The target is a HicA family toxin from a type II toxin-antitoxin system of a Planctomycetaceae bacterium. Its site spans a helical surface, neighbouring strands and loops. The binder was a 122-residue nanobody, numbered sequentially along its chain. All structures and binding outcomes here were computed, not measured.

Target: MPKLPGVNHQDAIRALEKAGFWVERQGKHVVMTDGARTVTIPRHNPVNAITMGNIVRDAGLTNDEFRKLLLVLTGLTDGCSGPAARAAEPRR

Starting nanobody: QVQLQESGGGLVQAGGSLRLSCAKSGRDDDIYYMGWFRQAPGKEREFVAAITSRDGVINYADSVKGRFTILRDKGMNTAYLQMNSLEPEDTAVYYCAALDLDYDDDDDGYFWGQGTQVTVSS

## Mutant 1: Y32H

Y32H changed CDR1 of the starting nanobody, which had no reliable pose from which to read contacts. As far as predicted binding went, the change was highly beneficial, and it was kept. H32 lay against the target's E17 and hydrogen bonded to it. The smaller ring may have placed a donor where the carboxylate could reach it.

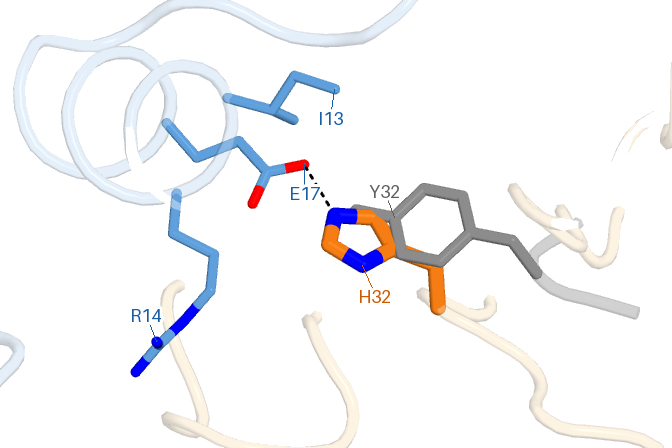
Y32H near target I13, R14 and E17, with the old side chain gray, the new one orange and target residues blue. Only one of the repeated predictions is pictured each time, with dashes for its possible hydrogen bonds; the text goes by what most predictions agree on, which may be fewer bonds.

## Mutant 2: G56N, D105E

G56N altered a CDR2 glycine with no lasting target contact, while D105E lengthened a CDR3 residue salt-bridged to target K28. The mutant was expected to bind far less avidly than the best design so far, and its pose was uncertain. The charge was conserved, so altered reach or lost glycine flexibility could have been responsible.

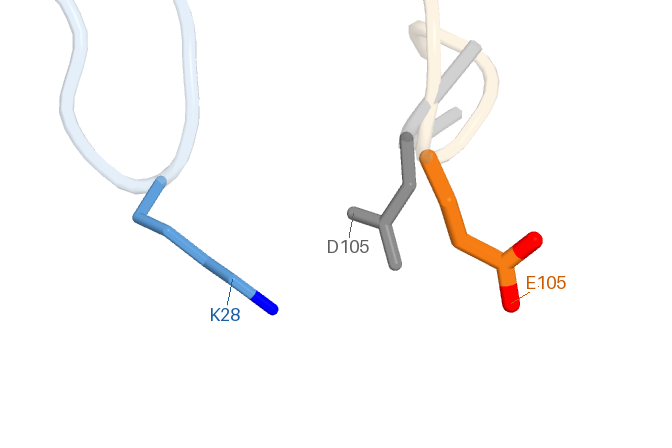
D105E beside target K28, overlaid on the earlier pose.

## Mutant 3: L101H

In CDR3, L101 rested against target I13 and hydrogen bonded through its backbone to target R43. Swapping in L101H gave a much weaker predicted binder with no dependable pose. A polar ring probably suited the greasy I13 side chain poorly.

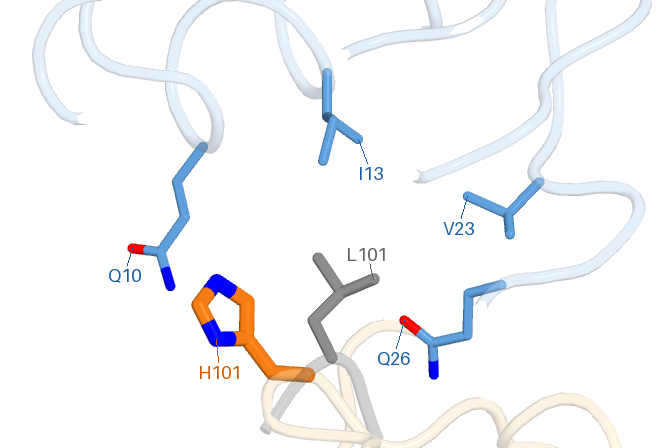
L101H with target Q10, I13, V23 and Q26, overlaid on the earlier pose.

## Mutant 4: L101Q

L101Q put a flexible amide in place of the same leucine next to target I13. For modelled binding it was strongly detrimental, and no clear pose emerged. That both a ring and a flexible chain fared badly suggested a need for leucine's hydrophobicity.

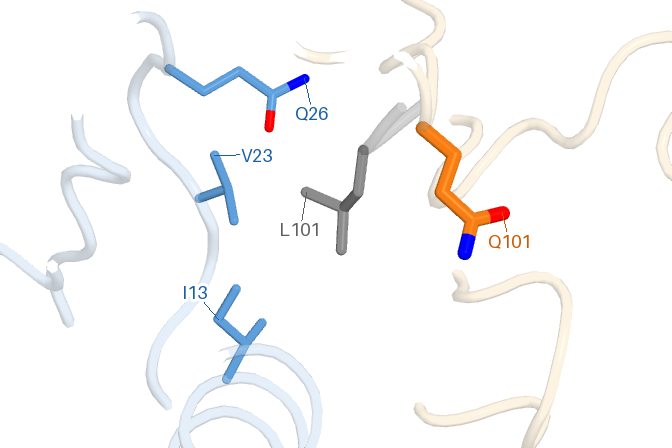
L101Q near target I13, V23 and Q26.

## Mutant 5: R54K, D55N

R54K and D55N changed CDR2, where R54 leaned on target R14 despite their like charges and D55 formed a salt bridge with it. The mutant was predicted to bind less avidly than the best design so far. The pose shifted, with K54 still near R14 and N55 only grazing target L73. Removing the acid plausibly left the repulsion unbalanced.

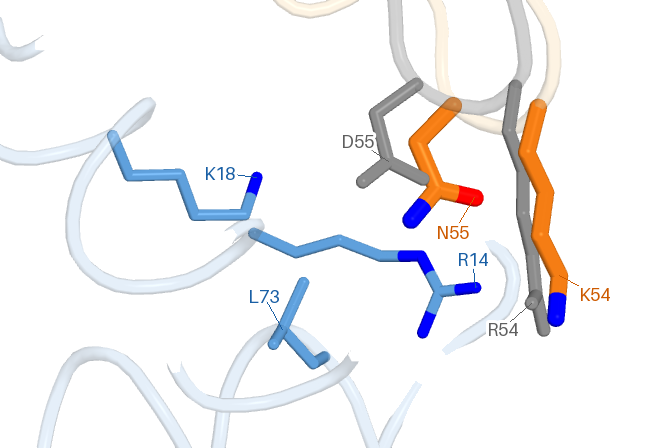
R54K and D55N near target R14, K18 and L73.

## Mutant 6: V57K, D108Q

V57K replaced a CDR2 valine nestled against target E17 and K18, and D108Q a CDR3 residue whose backbone hydrogen bonded to target Q26. With both swapped in, the nanobody ended up much weaker in the prediction and could not be placed reliably. A lysine beside K18 might have been repelled, although D108Q could also have contributed.

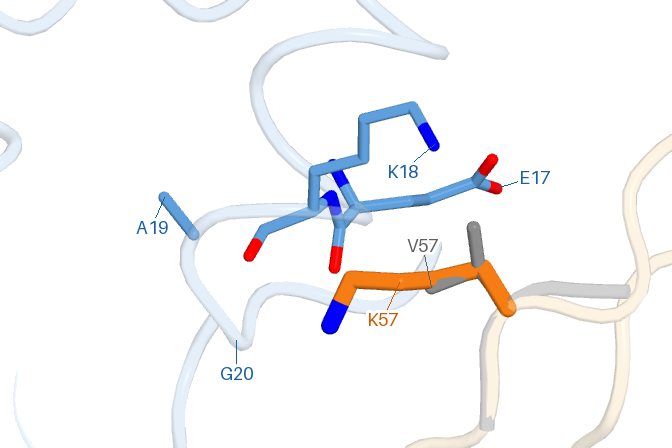
V57K with target E17, K18, A19 and G20, overlaid on the earlier pose.

## Mutant 7: D55G, D108N

D55G removed the side chain bridging to target R14, and D108N neutralised the residue whose backbone met target Q26. The computed effect on binding was severely detrimental, leaving the pose unresolved. Asparagine could in principle keep a backbone bond, making the missing salt bridge the likelier cause.

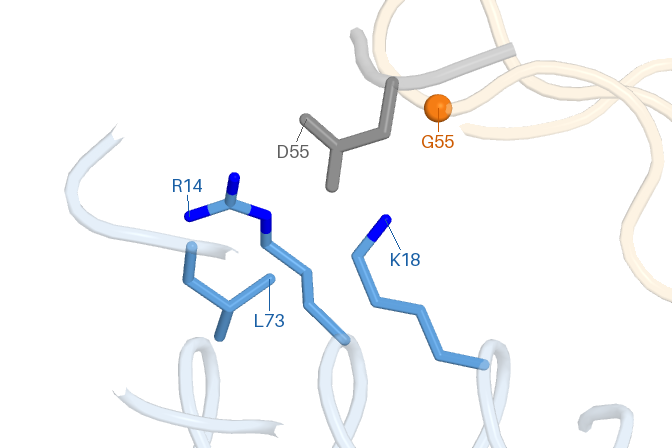
D55G with target R14, K18 and L73, overlaid on the earlier pose.

## Mutant 8: D55Q, V57L

D55Q replaced the acid facing target R14 with an amide, while V57L enlarged the residue against target E17 and K18. This mutant was expected to bind far less avidly than the best design so far. It had no trustworthy pose, perhaps through lost charge pairing, crowding or both.

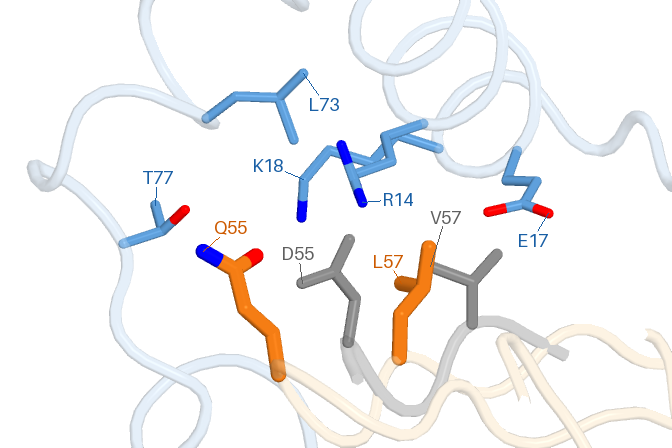
V57L and D55Q near target R14, E17, K18, L73 and T77.

## Mutant 9: G109S, Y110L

G109S and Y110L changed the end of CDR3, where G109 brushed target Q26 and Y110 hydrogen bonded to the backbone of target V23. Swapping them in produced a much weaker modelled binder with an uncertain pose. Leucine's side chain cannot make that bond, and serine may have restricted the loop.

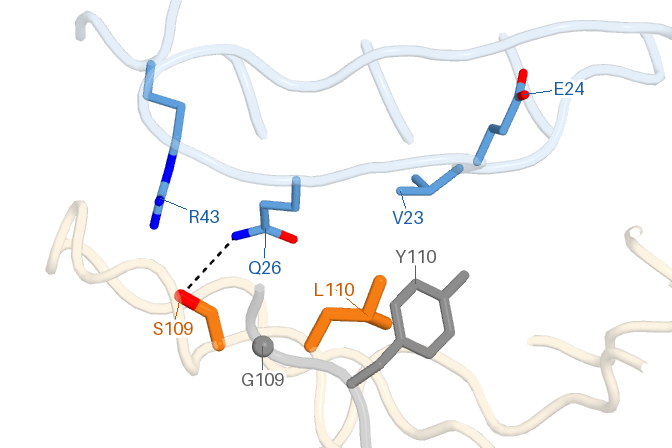
Y110L and G109S near target V23, E24, Q26 and R43.

## Mutant 10: Y33E

Y33 in CDR1 lay against target V23 and hydrogen bonded to its backbone. As far as predicted binding went, Y33E was very detrimental, and no convincing pose remained. A negative charge near hydrophobic V23 and the target's acidic E17 may have been costly.

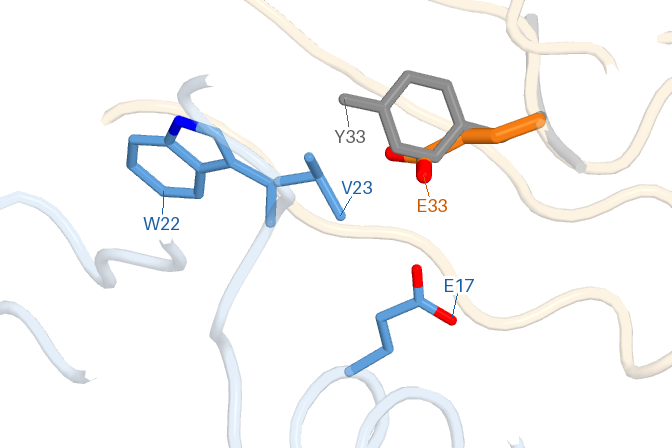
Y33E with target E17, W22 and V23, overlaid on the earlier pose.

## Mutant 11: I51F, Y103F

I51F enlarged a CDR2 residue with no steady target contact, and Y103F took the hydroxyl from a CDR3 ring touching target G27 and R43. The mutant was predicted to bind far less avidly than the best design so far.

The pose moved, and F103 kept R43 but not G27, while F51 stayed off the target. The binder's H32 and D55 gained contact with R14 and K18 respectively, but V57 left E17 and L101 lost its backbone bond to R43. Either change could have caused the rearrangement.

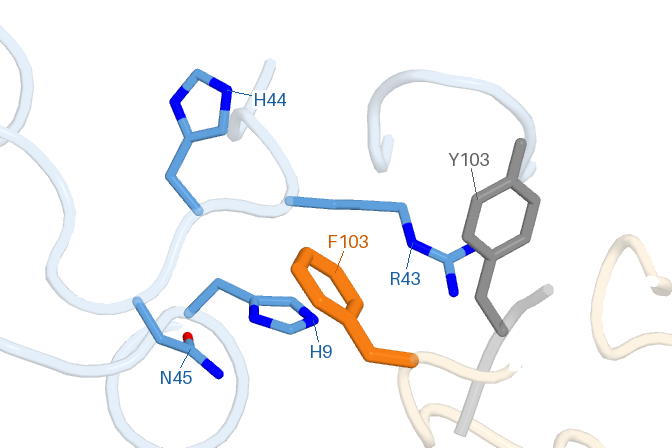
Y103F with target H9, R43, H44 and N45, the old binder overlaid on the new pose.

## Mutant 12: I58R, D104E

I58R in CDR2 and D104E in CDR3 changed residues that made no consistent target contact. With these swapped in, the nanobody became a stronger predicted binder, and both were carried forward. Neither new side chain engaged the target steadily, although the binder's T52 now touched target E17. The contacts did not clearly explain the gain.

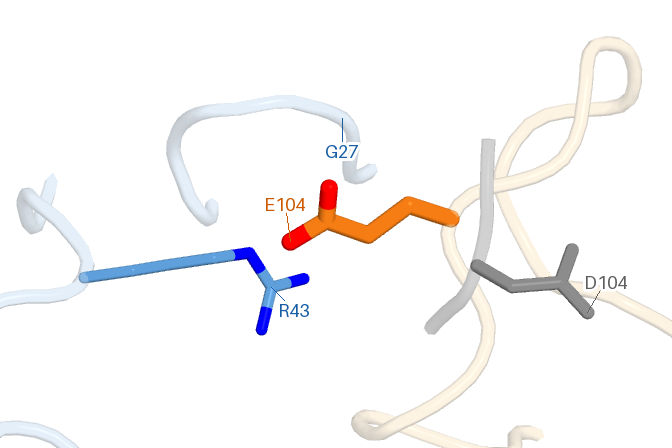
D104E near target G27 and R43.

## Mutant 13: Y103A

Y103A removed a ring that, in the best design so far, only skimmed target Q26. For computed binding the change was strongly detrimental. A103 just reached target R43, and the binder's H32 gained contact with R14. So little lost contact hardly explained the drop; the tyrosine may have supported the shape of CDR3.

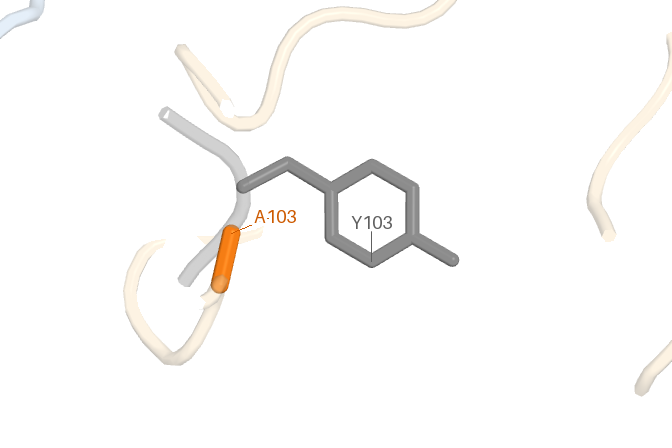
Y103A, with no target residue close enough to draw.

## Mutant 14: Y110R

Y110R replaced the tyrosine hydrogen bonded to the backbone of target V23. The mutant was expected to bind more avidly than the best design so far, and the change was kept. R110 bonded to the backbone of both V23 and E24. Its long side chain, rich in donors, probably suited the exposed carbonyls of this strand.

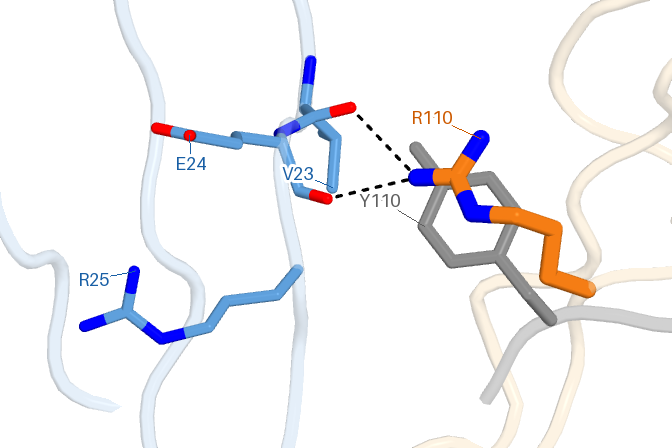
Y110R beside target V23, E24 and R25.

## Mutant 15: H32K, D55W

H32K replaced the histidine bonded to target E17, and D55W the acid paired with target R14. Swapping both in left a much weaker predicted binder without a settled pose. Lysine could in principle pair with E17, but tryptophan could not replace the salt bridge; their effects were not separable.

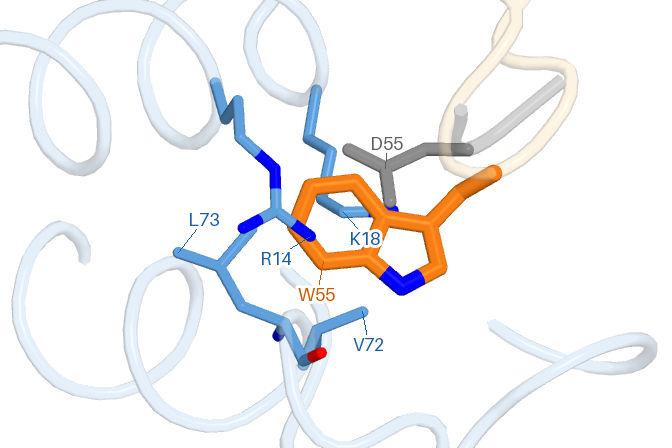
D55W with target R14, K18, V72 and L73, overlaid on the earlier pose.

## Mutant 16: Y33F, G109Y

Y33F removed the hydroxyl from the tyrosine touching and bonding to target V23, while G109Y added bulk at a glycine that grazed target Q26. The modelled effect on binding was heavily detrimental, and the pose became unreliable. The glycine's position may have lacked room, or a ring at 33 may have fitted poorly without its polar tip.

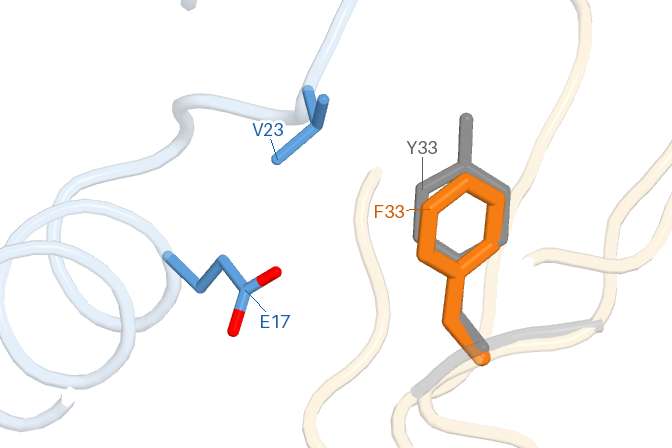
Y33F with target E17 and V23, overlaid on the earlier pose.

## Mutant 17: D30N, Y33S

D30N neutralised a CDR1 residue with no regular target contact, and Y33S shortened the tyrosine engaging target V23. The mutant was predicted to bind more avidly than the best design so far, and both changes were retained.

Neither new residue held a steady contact. The binder's Y103 gained contact with target G27, while R110 lost its bond to E24. Tyrosine at 33 was therefore dispensable here. A small neutral residue may have let the loops settle, though D30N could equally have supplied the gain.

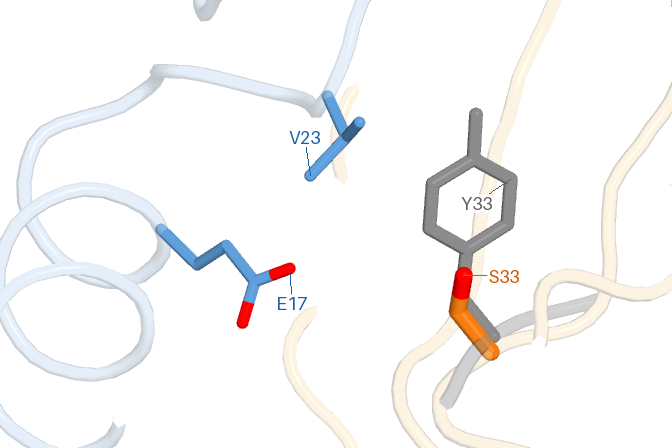
Y33S near target E17 and V23.

## Mutant 18: T52L, L99H

T52L changed the CDR2 threonine against target E17, and L99H the CDR3 leucine against target V23. With these swapped in, the nanobody was a much weaker binder by prediction and had no well-defined pose. Each was a plausible mismatch, putting grease beside a charge or polarity beside a hydrophobic side chain.

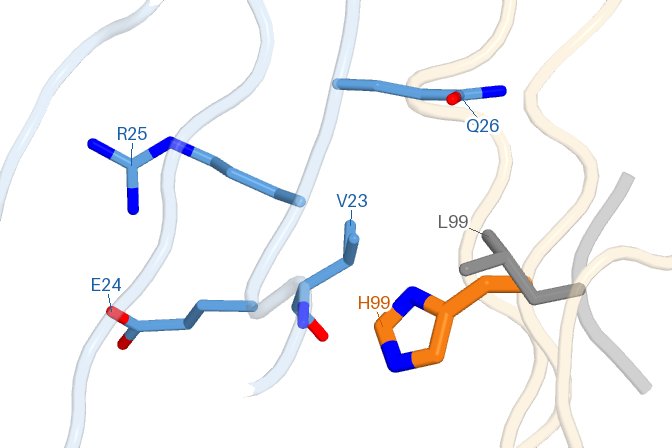
L99H near target V23, E24, R25 and Q26.

## Mutant 19: R54N, D55M

R54N and D55M neutralised the pair facing target R14, where D55 formed its salt bridge and now also touched target K18. As far as predicted binding went, this was detrimental. N54 scarcely reached R14, M55 lay against target K18 and L76, and the binder's Y103 lost contact with target K28 and R43. The new hydrophobic contact apparently did not make up for these losses and the missing salt bridge.

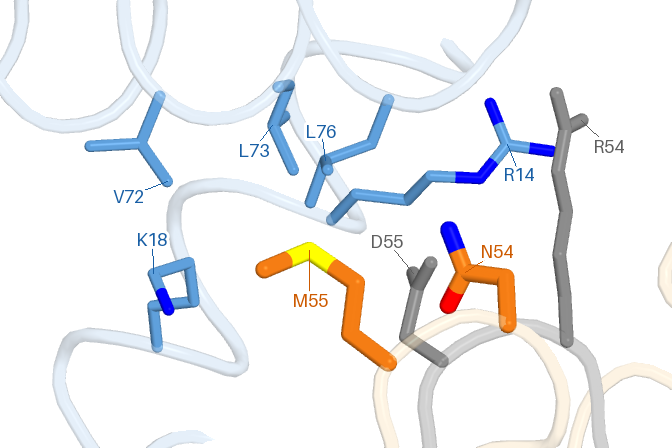
D55M and R54N near target R14, K18, V72, L73 and L76.

## The final design

The best design overall was mutant 17, carrying D30N, Y32H, Y33S, I58R, D104E and Y110R. It had a confidently modelled interface and was predicted to bind far better than the starting nanobody.

Final nanobody: QVQLQESGGGLVQAGGSLRLSCAKSGRDDNIHSMGWFRQAPGKEREFVAAITSRDGVRNYADSVKGRFTILRDKGMNTAYLQMNSLEPEDTAVYYCAALDLDYEDDDDGRFWGQGTQVTVSS

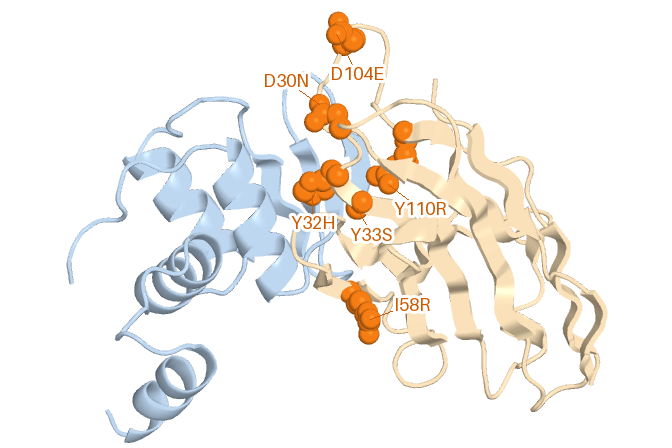
The final complex, with the target pale blue, the binder pale orange and side chains that differ from the start as orange spheres.

## What the target wants

On the helix, the predictions favored histidine at binder position 32 to hydrogen bond with target E17, and aspartate at 55 to pair with R14. Every mutant lacking D55 fared worse, although each carried another change. The binder's compact T52 and V57 also met E17, N59 bonded to the backbone of E17 and F21, and framework F47 rested on W22.

In CDR3, the predictions favored leucine at 101 against target I13, tyrosine at 103 against G27, K28 and R43, and arginine at 110 as a donor to the V23 backbone. L99 covered V23, while the backbones of D100 and D108 bonded to Q26.

The clearest things to avoid were polar replacements for L101, glutamate at 33 and alanine at 103. Paired changes also argued, less firmly, against removing the acid at 55, enlarging V57 or G109, and making L99 polar.